# Side-chain chemistry at the interface of a minibinder and the toxin RelE

A site that mixes exposed nonpolar groups with charged ones poses a double problem: a binder must cover the former while compensating the latter for the water they lose. The addiction module toxin RelE from Campylobacterota presented such a surface, with leucine, proline and phenylalanine lying among arginines, lysines and several acidic residues. Every structure and outcome described here was predicted by a model, and none was measured.

Target sequence: MKWKINYYHNQNNKSPVKEWLETVGHEPKAEIFKIFEMLSTYGVELGLPFVRPIENKLYEVRAKDKSGIYRVLYFAYKEKTFVMLHGFQKKTQTTPRKEIEVALKRMKEVQNG

Starting minibinder, 70 residues: SFEEAKEIYDEYMEWVRENGVKASSYAFADFLYKDNPEEIRDEYSKALESLSDDELDDFMDLLYDAYDNQ

This is the structural model for those sequences.
């Protein structure tokens, strides 16, 4: 059975990561969605080079093309569901602490809700 | 190491040629998860885990370039 890809929604029922994806160029967005489909197919078995653990239960989707380096932070939730928490274009070699903190807060909201 | 990752890439490209498939992110996932025994997949995972963030991005560039050059 395939894993579901869900998106974090805030108090106003908007998804910041989904809105961010709409701002991403056509080519890098296509690469990101290919990896989402792989996550749906292979579940938690999907690993490098497509996804990488960050800390705690947090993982990152890794996409790159000529326009830049893109990351989507997510976690595995119950009932075979991945929840996409936060997307950003990488400006440095490492994922900034700020981006990780955003995703961790959103993950806690999903887990406690 | 990147040398070990390059060996995986070479095996993948041989698999691509032998199976008459088009190189792509999907093809590489099929190579890793559908057409290799679990023991081999574990070896590949360990090799890729040894890479730095930059080396992983360079590895993805190899996969992307293979797609563009077919």
């Amino acid at each position: 059975m395939k894993w579901k890809i869900n998106y974090y929604h805030n108090q106003n029922n908007k998804s910041p990561v989904k809105e961010w994806l709409e701002t991403v160029g056509h080519e890098p967005k296509a690469e990101i969605f290919k990896i989402f489909e792989m996550l749906s197919t292979y579940g938690v078995e999907l690993g490098l080079p497509f996804v990488r653990p960050i800390e705690n239960k947090l993982y990152e989707v890794r996409a790159k093309d000529k326009s830049g380096i893109y990351r989507v932070l997510y976690f595995a939730y119950k009932e075979k569901t991945f929840v996409m928490l936060h997307g950003f274009q990488k400006k440095t070699q490492t994922t900034p602490r700020k981006e990780i903190e955003v995703a961790l807060k959103r993950m806690k909201e999903v887990q406690n809700g | 190491s990147f040398e070990e990752a390059k060996e995986i890439y070479d095996e993948y490209m041989e698999w691509v040629r032998e199976n008459g498939v088009k190189a792509s992110s999907y093809a590489f996932a099929d190579f890793l998860y559908k057409d290799n025994p679990e023991e081999i997949r574990d070896e590949y995972s360990k090799a890729l885990e040894s890479l730095s963030d930059d080396e992983l991005d360079d590895f993805m560039d190899l996969l992307y370039d293979a797609y563009d050059n077919q």

The binder initially met the target through helices 2, 3 and 4. Each trial mutated the parent sequence, meaning the best design up to that point, and was judged against it.

## 1. F59V

Binder F59, in helix 4, rested against target P49. Its replacement by valine was predicted to diminish binding, and the parent sequence was kept. V59 still reached P49, but the surrounding contacts shifted: binder F28 lost P49, and binder Y26 moved from target K34 to M38. The smaller side chain may have supported the packing around this target loop less well.

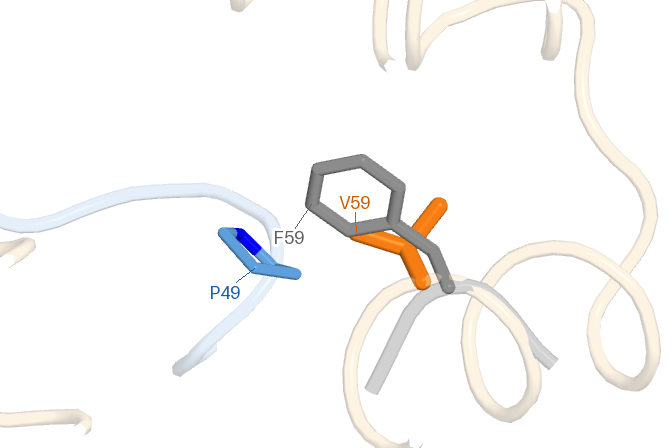
F59V beside target P49, with the old side chain in gray, the new one in orange and the target in blue. Throughout, dashed lines are the polar contacts of just the one model drawn; the discussion ignores those that don't recur across predictions.

## 2. D53Q+M60R

Both mutations fell in helix 4, where binder D53 formed salt bridges with target R52, R62, R71 and K90, and binder M60 lay against target P49. The pair scored far below the parent sequence and was discarded. The binder could not be placed reliably, so its new contacts were unknown. Removing an acid and adding a base beside a positive surface plausibly caused repulsion, although neither mutation was isolated.

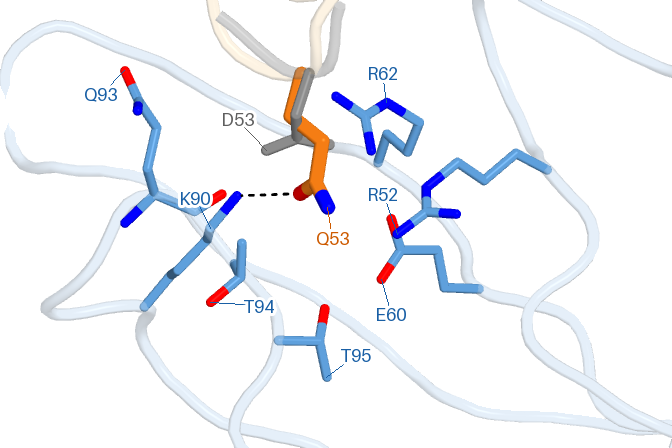
D53Q with surrounding target residues, including R52, R62 and K90.

## 3. L32I+L48W

Binder L32, in helix 2, only grazed target L48, P49 and F50, while the binder's own L48, in helix 3, met target L48. Predicted affinity was essentially unchanged, and neither mutation was retained. I32 made no lasting contact, whereas W48 covered target L48 and P49. There was apparently room for a large ring, with no net benefit in this pairing.

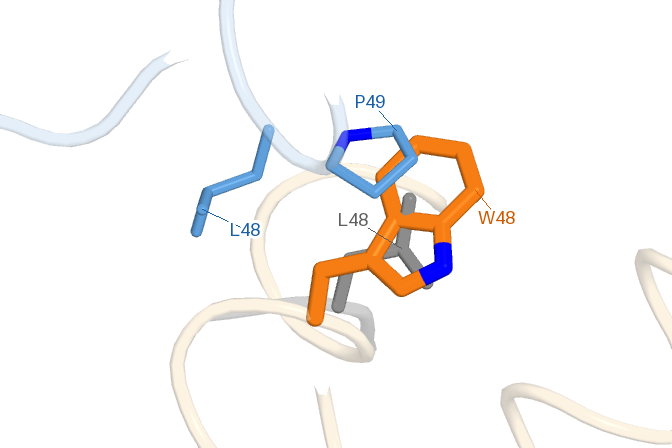
Binder mutation L48W beside target L48 and P49.

## 4. D53S

Serine replaced binder D53, which paired with the target's basic cluster but also lay near the like charge of target E60. The variant scored about level with the parent sequence and was not adopted. S53 hydrogen-bonded to target R62 and kept the backbone bond to it, but the salt bridges were gone. Their net value was probably modest, perhaps offset by desolvation and repulsion from E60. This shifted suspicion in trial 2 toward M60R.

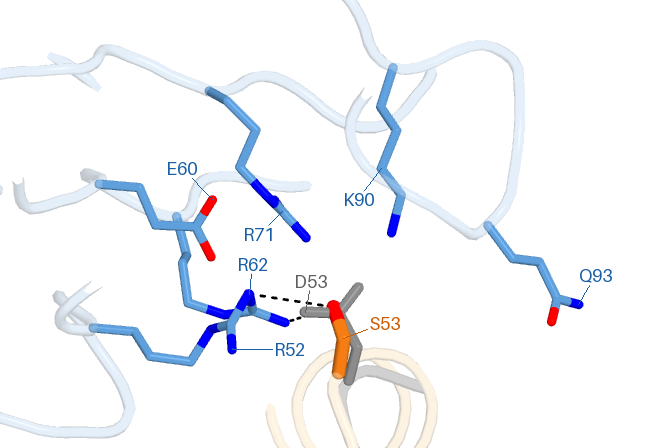
D53S among target R52, E60, R62, R71, K90 and Q93.

## 5. F28I

In helix 2, binder F28 packed against target P49 and F50. Isoleucine had little effect on the predicted stability of the complex, so phenylalanine stayed. I28 retained only F50, while binder Y33 gained contact with target G47 and a hydrogen bond to the backbone of target L48. These adjustments may have compensated for the missing ring.

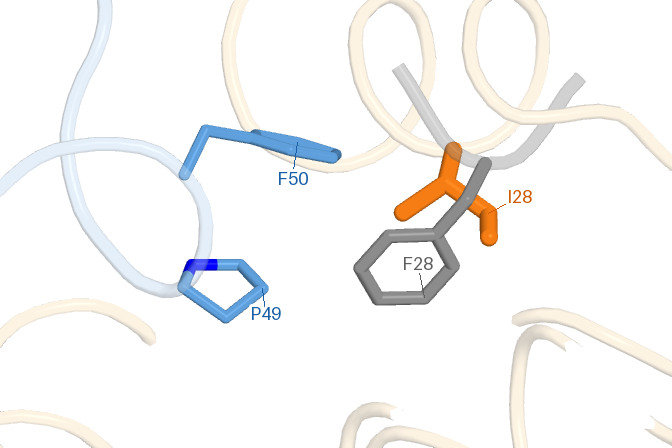
F28I beside target P49 and F50.

## 6. L48R+D54E

Binder L48 touched target L48, and binder D54, in helix 4, hydrogen-bonded to target Q93. Together the mutations were expected to reduce affinity, and they were dropped. E54 preserved the Q93 contact, and R48 added a hydrogen bond to the backbone of target L48. However, binder F28 and A29 lost target P49 and F50, respectively. A charge beside the nonpolar loop may have disturbed packing, though E54 could also have contributed.

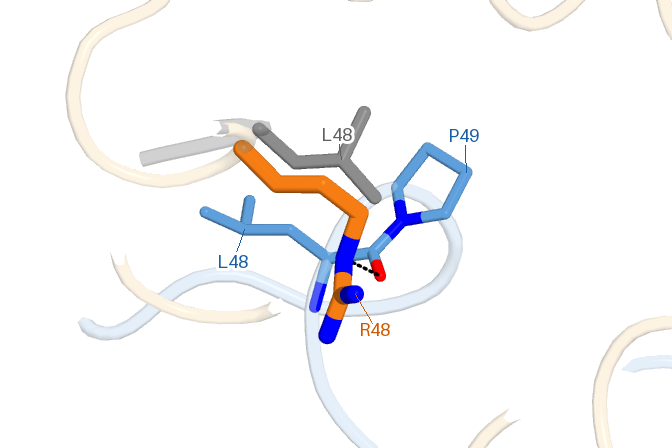
Binder mutation L48R with target L48 and P49.

## 7. I40E

Binder I40, in helix 3, had no persistent partner on the target. Glutamate left predicted binding much as it was and was not carried forward. E40 likewise made no steady contact, suggesting that extra negative charge did little at a distance from the target's basic residues.

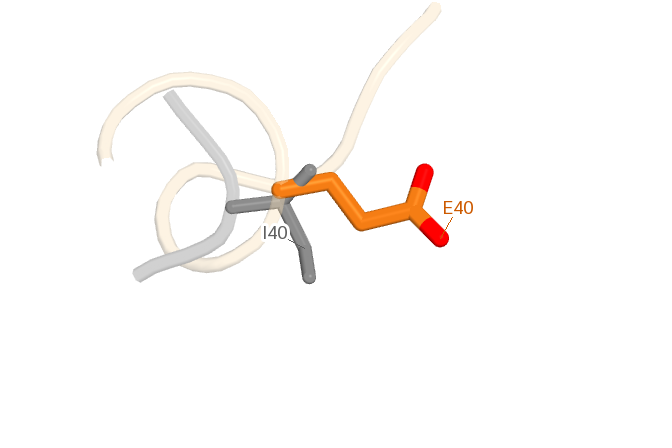
I40E, with no target residue near enough to be drawn.

## 8. Y26N+D53Y

Binder Y26, in helix 2, lay against target K34, and binder D53 faced the basic cluster. The double mutant scored on a par with the parent sequence, which remained in place. N26 only brushed target K34 and M38, while Y53 hydrogen-bonded to target R52 and packed against R52, Q93 and T94. Position 53 again appeared to tolerate losing its charge, although opposing effects of the two mutations could have cancelled.

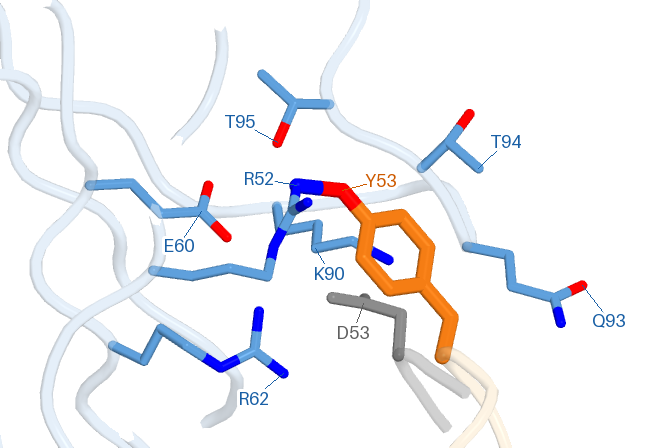
D53Y with nearby target residues, including R52, Q93 and T94.

## 9. Y26H+A29E

These helix 2 mutations replaced binder Y26, next to target K34, and binder A29, which sat against target F50. They were predicted to destabilize the complex and were rejected. H26 held no steady contact, and E29 met target Y42 instead of F50. A carboxylate probably suited the alanine's nonpolar surroundings poorly, but the lost K34 contact offered a second explanation.

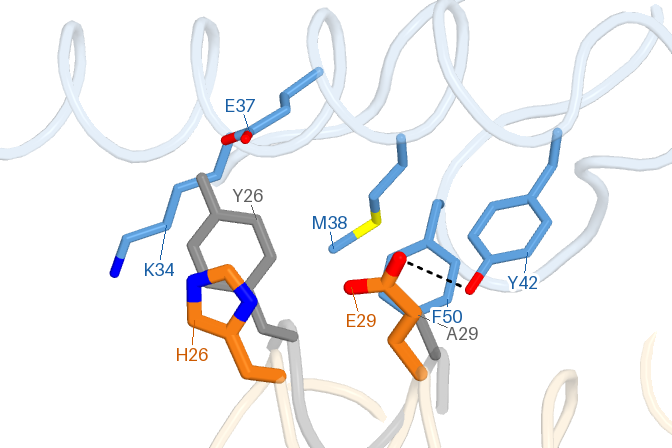
Y26H+A29E with target K34, E37, M38, Y42 and F50.

## 10. Y26E+D53E

Glutamate replaced both binder Y26, which leaned on target K34, and binder D53, at the basic cluster. This combination was expected to enhance affinity and became the parent sequence.

E26 kept the packing against K34 and added a salt bridge, as suits a side chain with methylene groups behind an acidic tip. E53 retained the salt bridges of the aspartate but lost its backbone bond to target R62. Elsewhere, binder D57 lost its pairing with target R62 and R71, and binder D30 its hydrogen bond to target Y42. The new charge pair at K34 was the likelier source of the gain, though it was not tested alone.

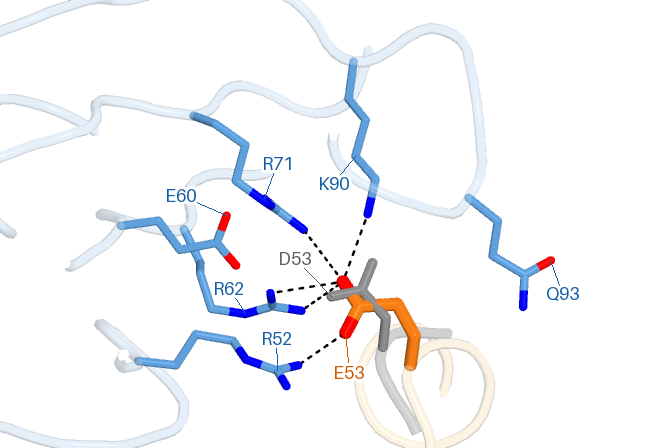
D53E among target R52, E60, R62, R71, K90 and Q93.

## 11. S52T

Binder S52 occupied the loop before helix 4, without a stable target contact. With threonine, the design scored about the same, and serine was kept. T52 also found no partner, so its added methyl group presumably had nothing on the target to cover.

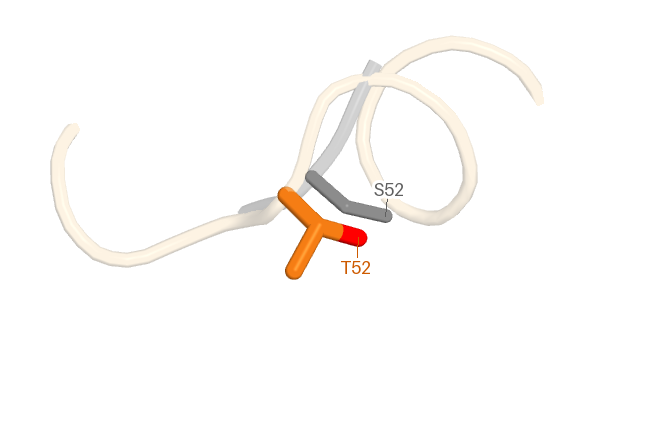
S52T, with no target residue within drawing distance.

## 12. D57E+M60D

In helix 4, binder D57 now only skimmed target R62, K64, I69 and R71, while binder M60 rested on target P49. The pair was predicted to boost binding greatly, and both mutations were carried forward.

D60 formed a salt bridge with target R62, and binder L63 took up the contact with P49. Binder E53 gave up R62 and no longer lay close to target E60, while E57 touched the target only lightly. The helix seemed to have found a better arrangement of charges without uncovering the proline. An acid suiting position 60 would also fit the result with arginine in trial 2, but both trials involved a second mutation.

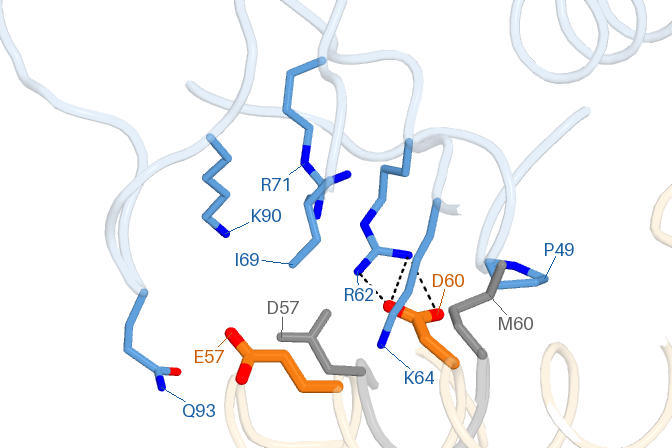
D57E+M60D with target residues including P49, R62, K64 and K90.

## 13. D58A

Although it belonged to helix 4, binder D58 did not steadily engage the target. Alanine made no appreciable difference to expected affinity and was not retained. A58 also stayed out of contact, and binder E57 settled against target Q93. The value of an acid on this helix seemed to depend on where it pointed.

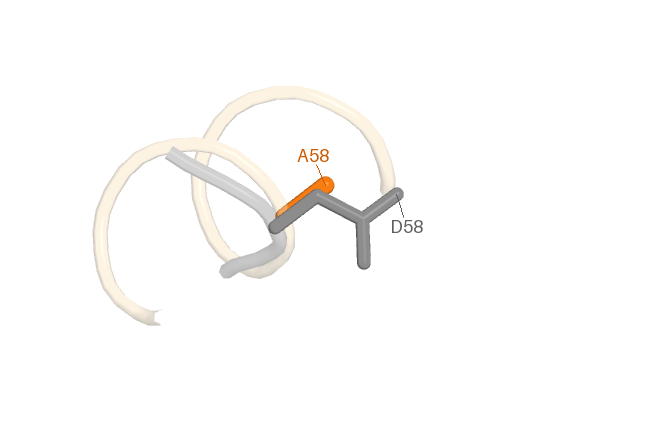
D58A, with no target residue close enough to appear.

## 14. D61N

Binder D61, in helix 4, formed a salt bridge with target K64. Its neutral counterpart, asparagine, scored close to the parent sequence, which was kept. N61 hydrogen-bonded to the same lysine, suggesting that a polar partner sufficed here even without a charge.

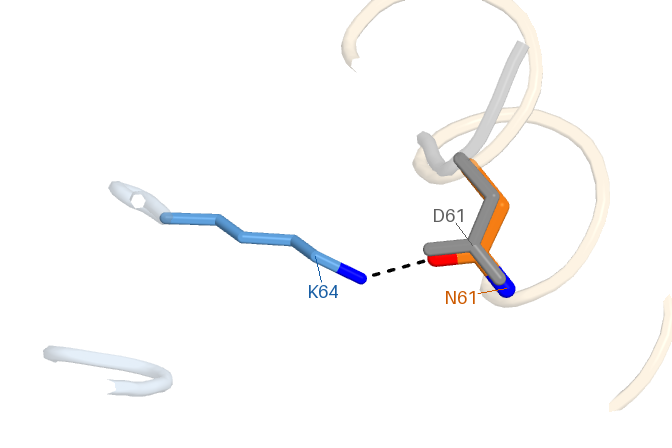
D61N beside target K64.

## 15. A29M+E53D

Binder A29 fitted against target M38 and F50, and binder E53 paired with target R52. The mutations were predicted to destabilize the complex severely and were discarded. D53 kept the R52 salt bridge, while M29 reached target K34, I35, M38 and F50, and binder E26 lost its packing against K34. Given the earlier tolerance at position 53, methionine was the stronger suspect: despite touching more of the target, its bulk may have kept helix 2 from seating closely.

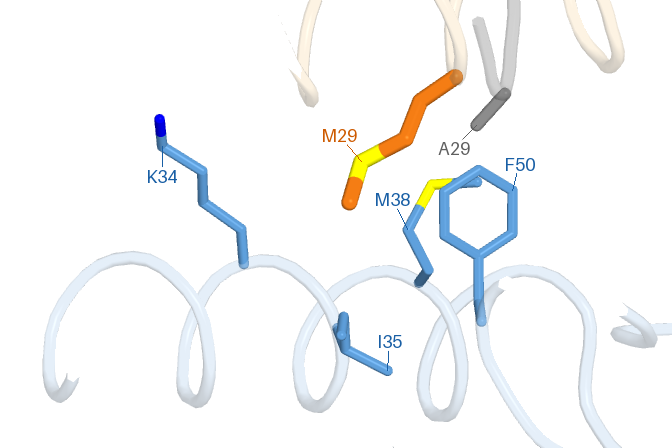
A29M with target K34, I35, M38 and F50.

## 16. E26L+L56G

Binder E26 lay along target K34, and binder L56, in helix 4, packed against target L48 and R62. The two changes were expected to reduce affinity sharply, and the parent sequence stood. No dependable binding geometry emerged. Leucine removed the charge facing K34, while glycine removed a nonpolar side chain and probably loosened the helix; either or both could have been responsible.

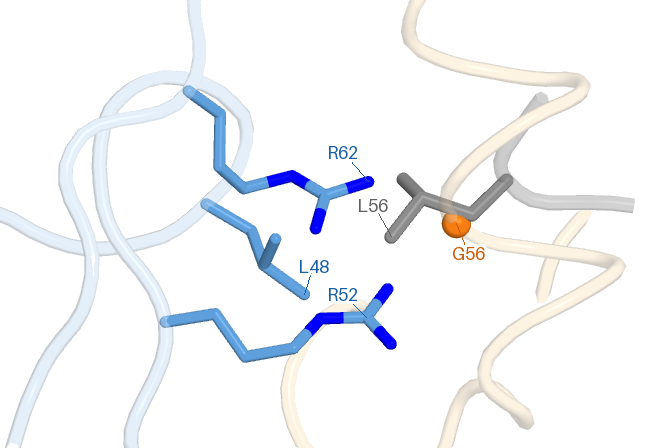
L56G with target L48, R52 and R62.

## 17. S25K+L48I

In helix 2, binder S25 hydrogen-bonded to target E31, while in helix 3 binder L48 met target L48. The variant scored far below the parent sequence and was set aside. Although lysine could in principle pair with E31, K25 lay against target M38 and F50 instead. I48 maintained the leucine's contact, and binder E57 gained salt bridges to target R62 and R71. Losing the hydrogen bond and bringing a charge to nonpolar surface may have outweighed those gains, though a cost from the branched isoleucine could not be excluded.

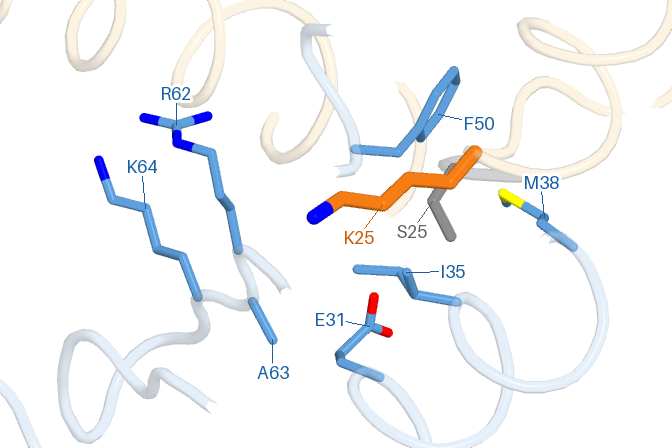
S25K with target residues including E31, M38 and F50.

## 18. Y67I

Binder Y67, near the end of helix 4, made no sustained contact with the target. Isoleucine was predicted to stabilize the complex and entered the parent sequence. I67 made no such contact either, so the interface contacts did not explain the improvement. An effect within the binder itself remained possible.

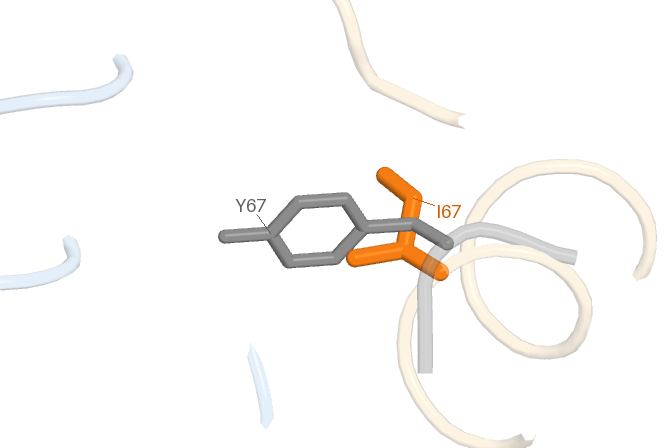
Y67I, with no target residue near enough to be shown.

## 19. V21I+A47I

Neither binder V21, in a loop, nor binder A47, in helix 3, consistently touched the target. Placing isoleucine at both left expected affinity about where it was, and the pair was not adopted. The larger side chains gained no steady contact and presumably buried no additional target surface.

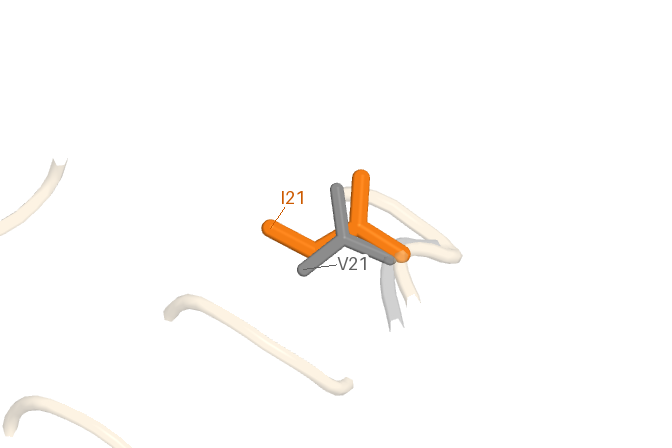
V21I, with no target residue close enough to be drawn.

## The resulting design and the preferences of the site

The best design came from trial 18 and carried Y26E+D53E+D57E+M60D+Y67I. It scored far above the starting sequence, and its interface was predicted with confidence.

Final sequence: SFEEAKEIYDEYMEWVRENGVKASSEAFADFLYKDNPEEIRDEYSKALESLSEDELEDFDDLLYDAIDNQ

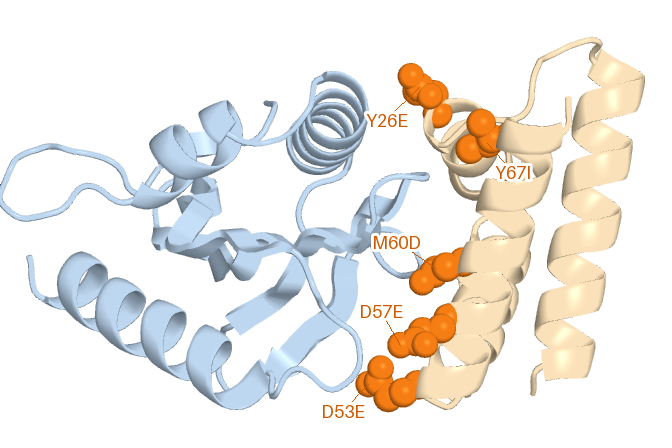
The final complex, with the target in pale blue, the binder in pale orange and the side chains that differ from the start as orange spheres.

The predictions favored a nonpolar core bordered by well-placed acids. Binder F28, A29, L48, L56 and L63 covered the target's L48, P49 and F50 loop. Binder Y33 packed against target Y42 and L46, and binder Y64 against target D65 and K66, each tyrosine adding a hydrogen bond to the target backbone. Binder S25 supplied a small polar partner for target E31.

Binder E26, E53, E57, D60 and D61 paired with target K34, R52, K90, R62 and K64, respectively. The new acids at positions 26 and 60 accompanied gains in predicted binding, each alongside another mutation. Positions 53 and 61 accepted neutral polar residues, and changing the charge at positions 40 and 58, away from the interface, did little.

The predictions disfavored shrinking binder F59 to valine. On the less certain evidence of paired mutations, they also argued against positive charges at binder positions 25, 48 and 60, glycine at 56, and a long or charged replacement for A29. Overall, they favored small side chains at 25 and 29, hydrophobic ones over the target loop, and carboxylates within reach of particular lysines and arginines.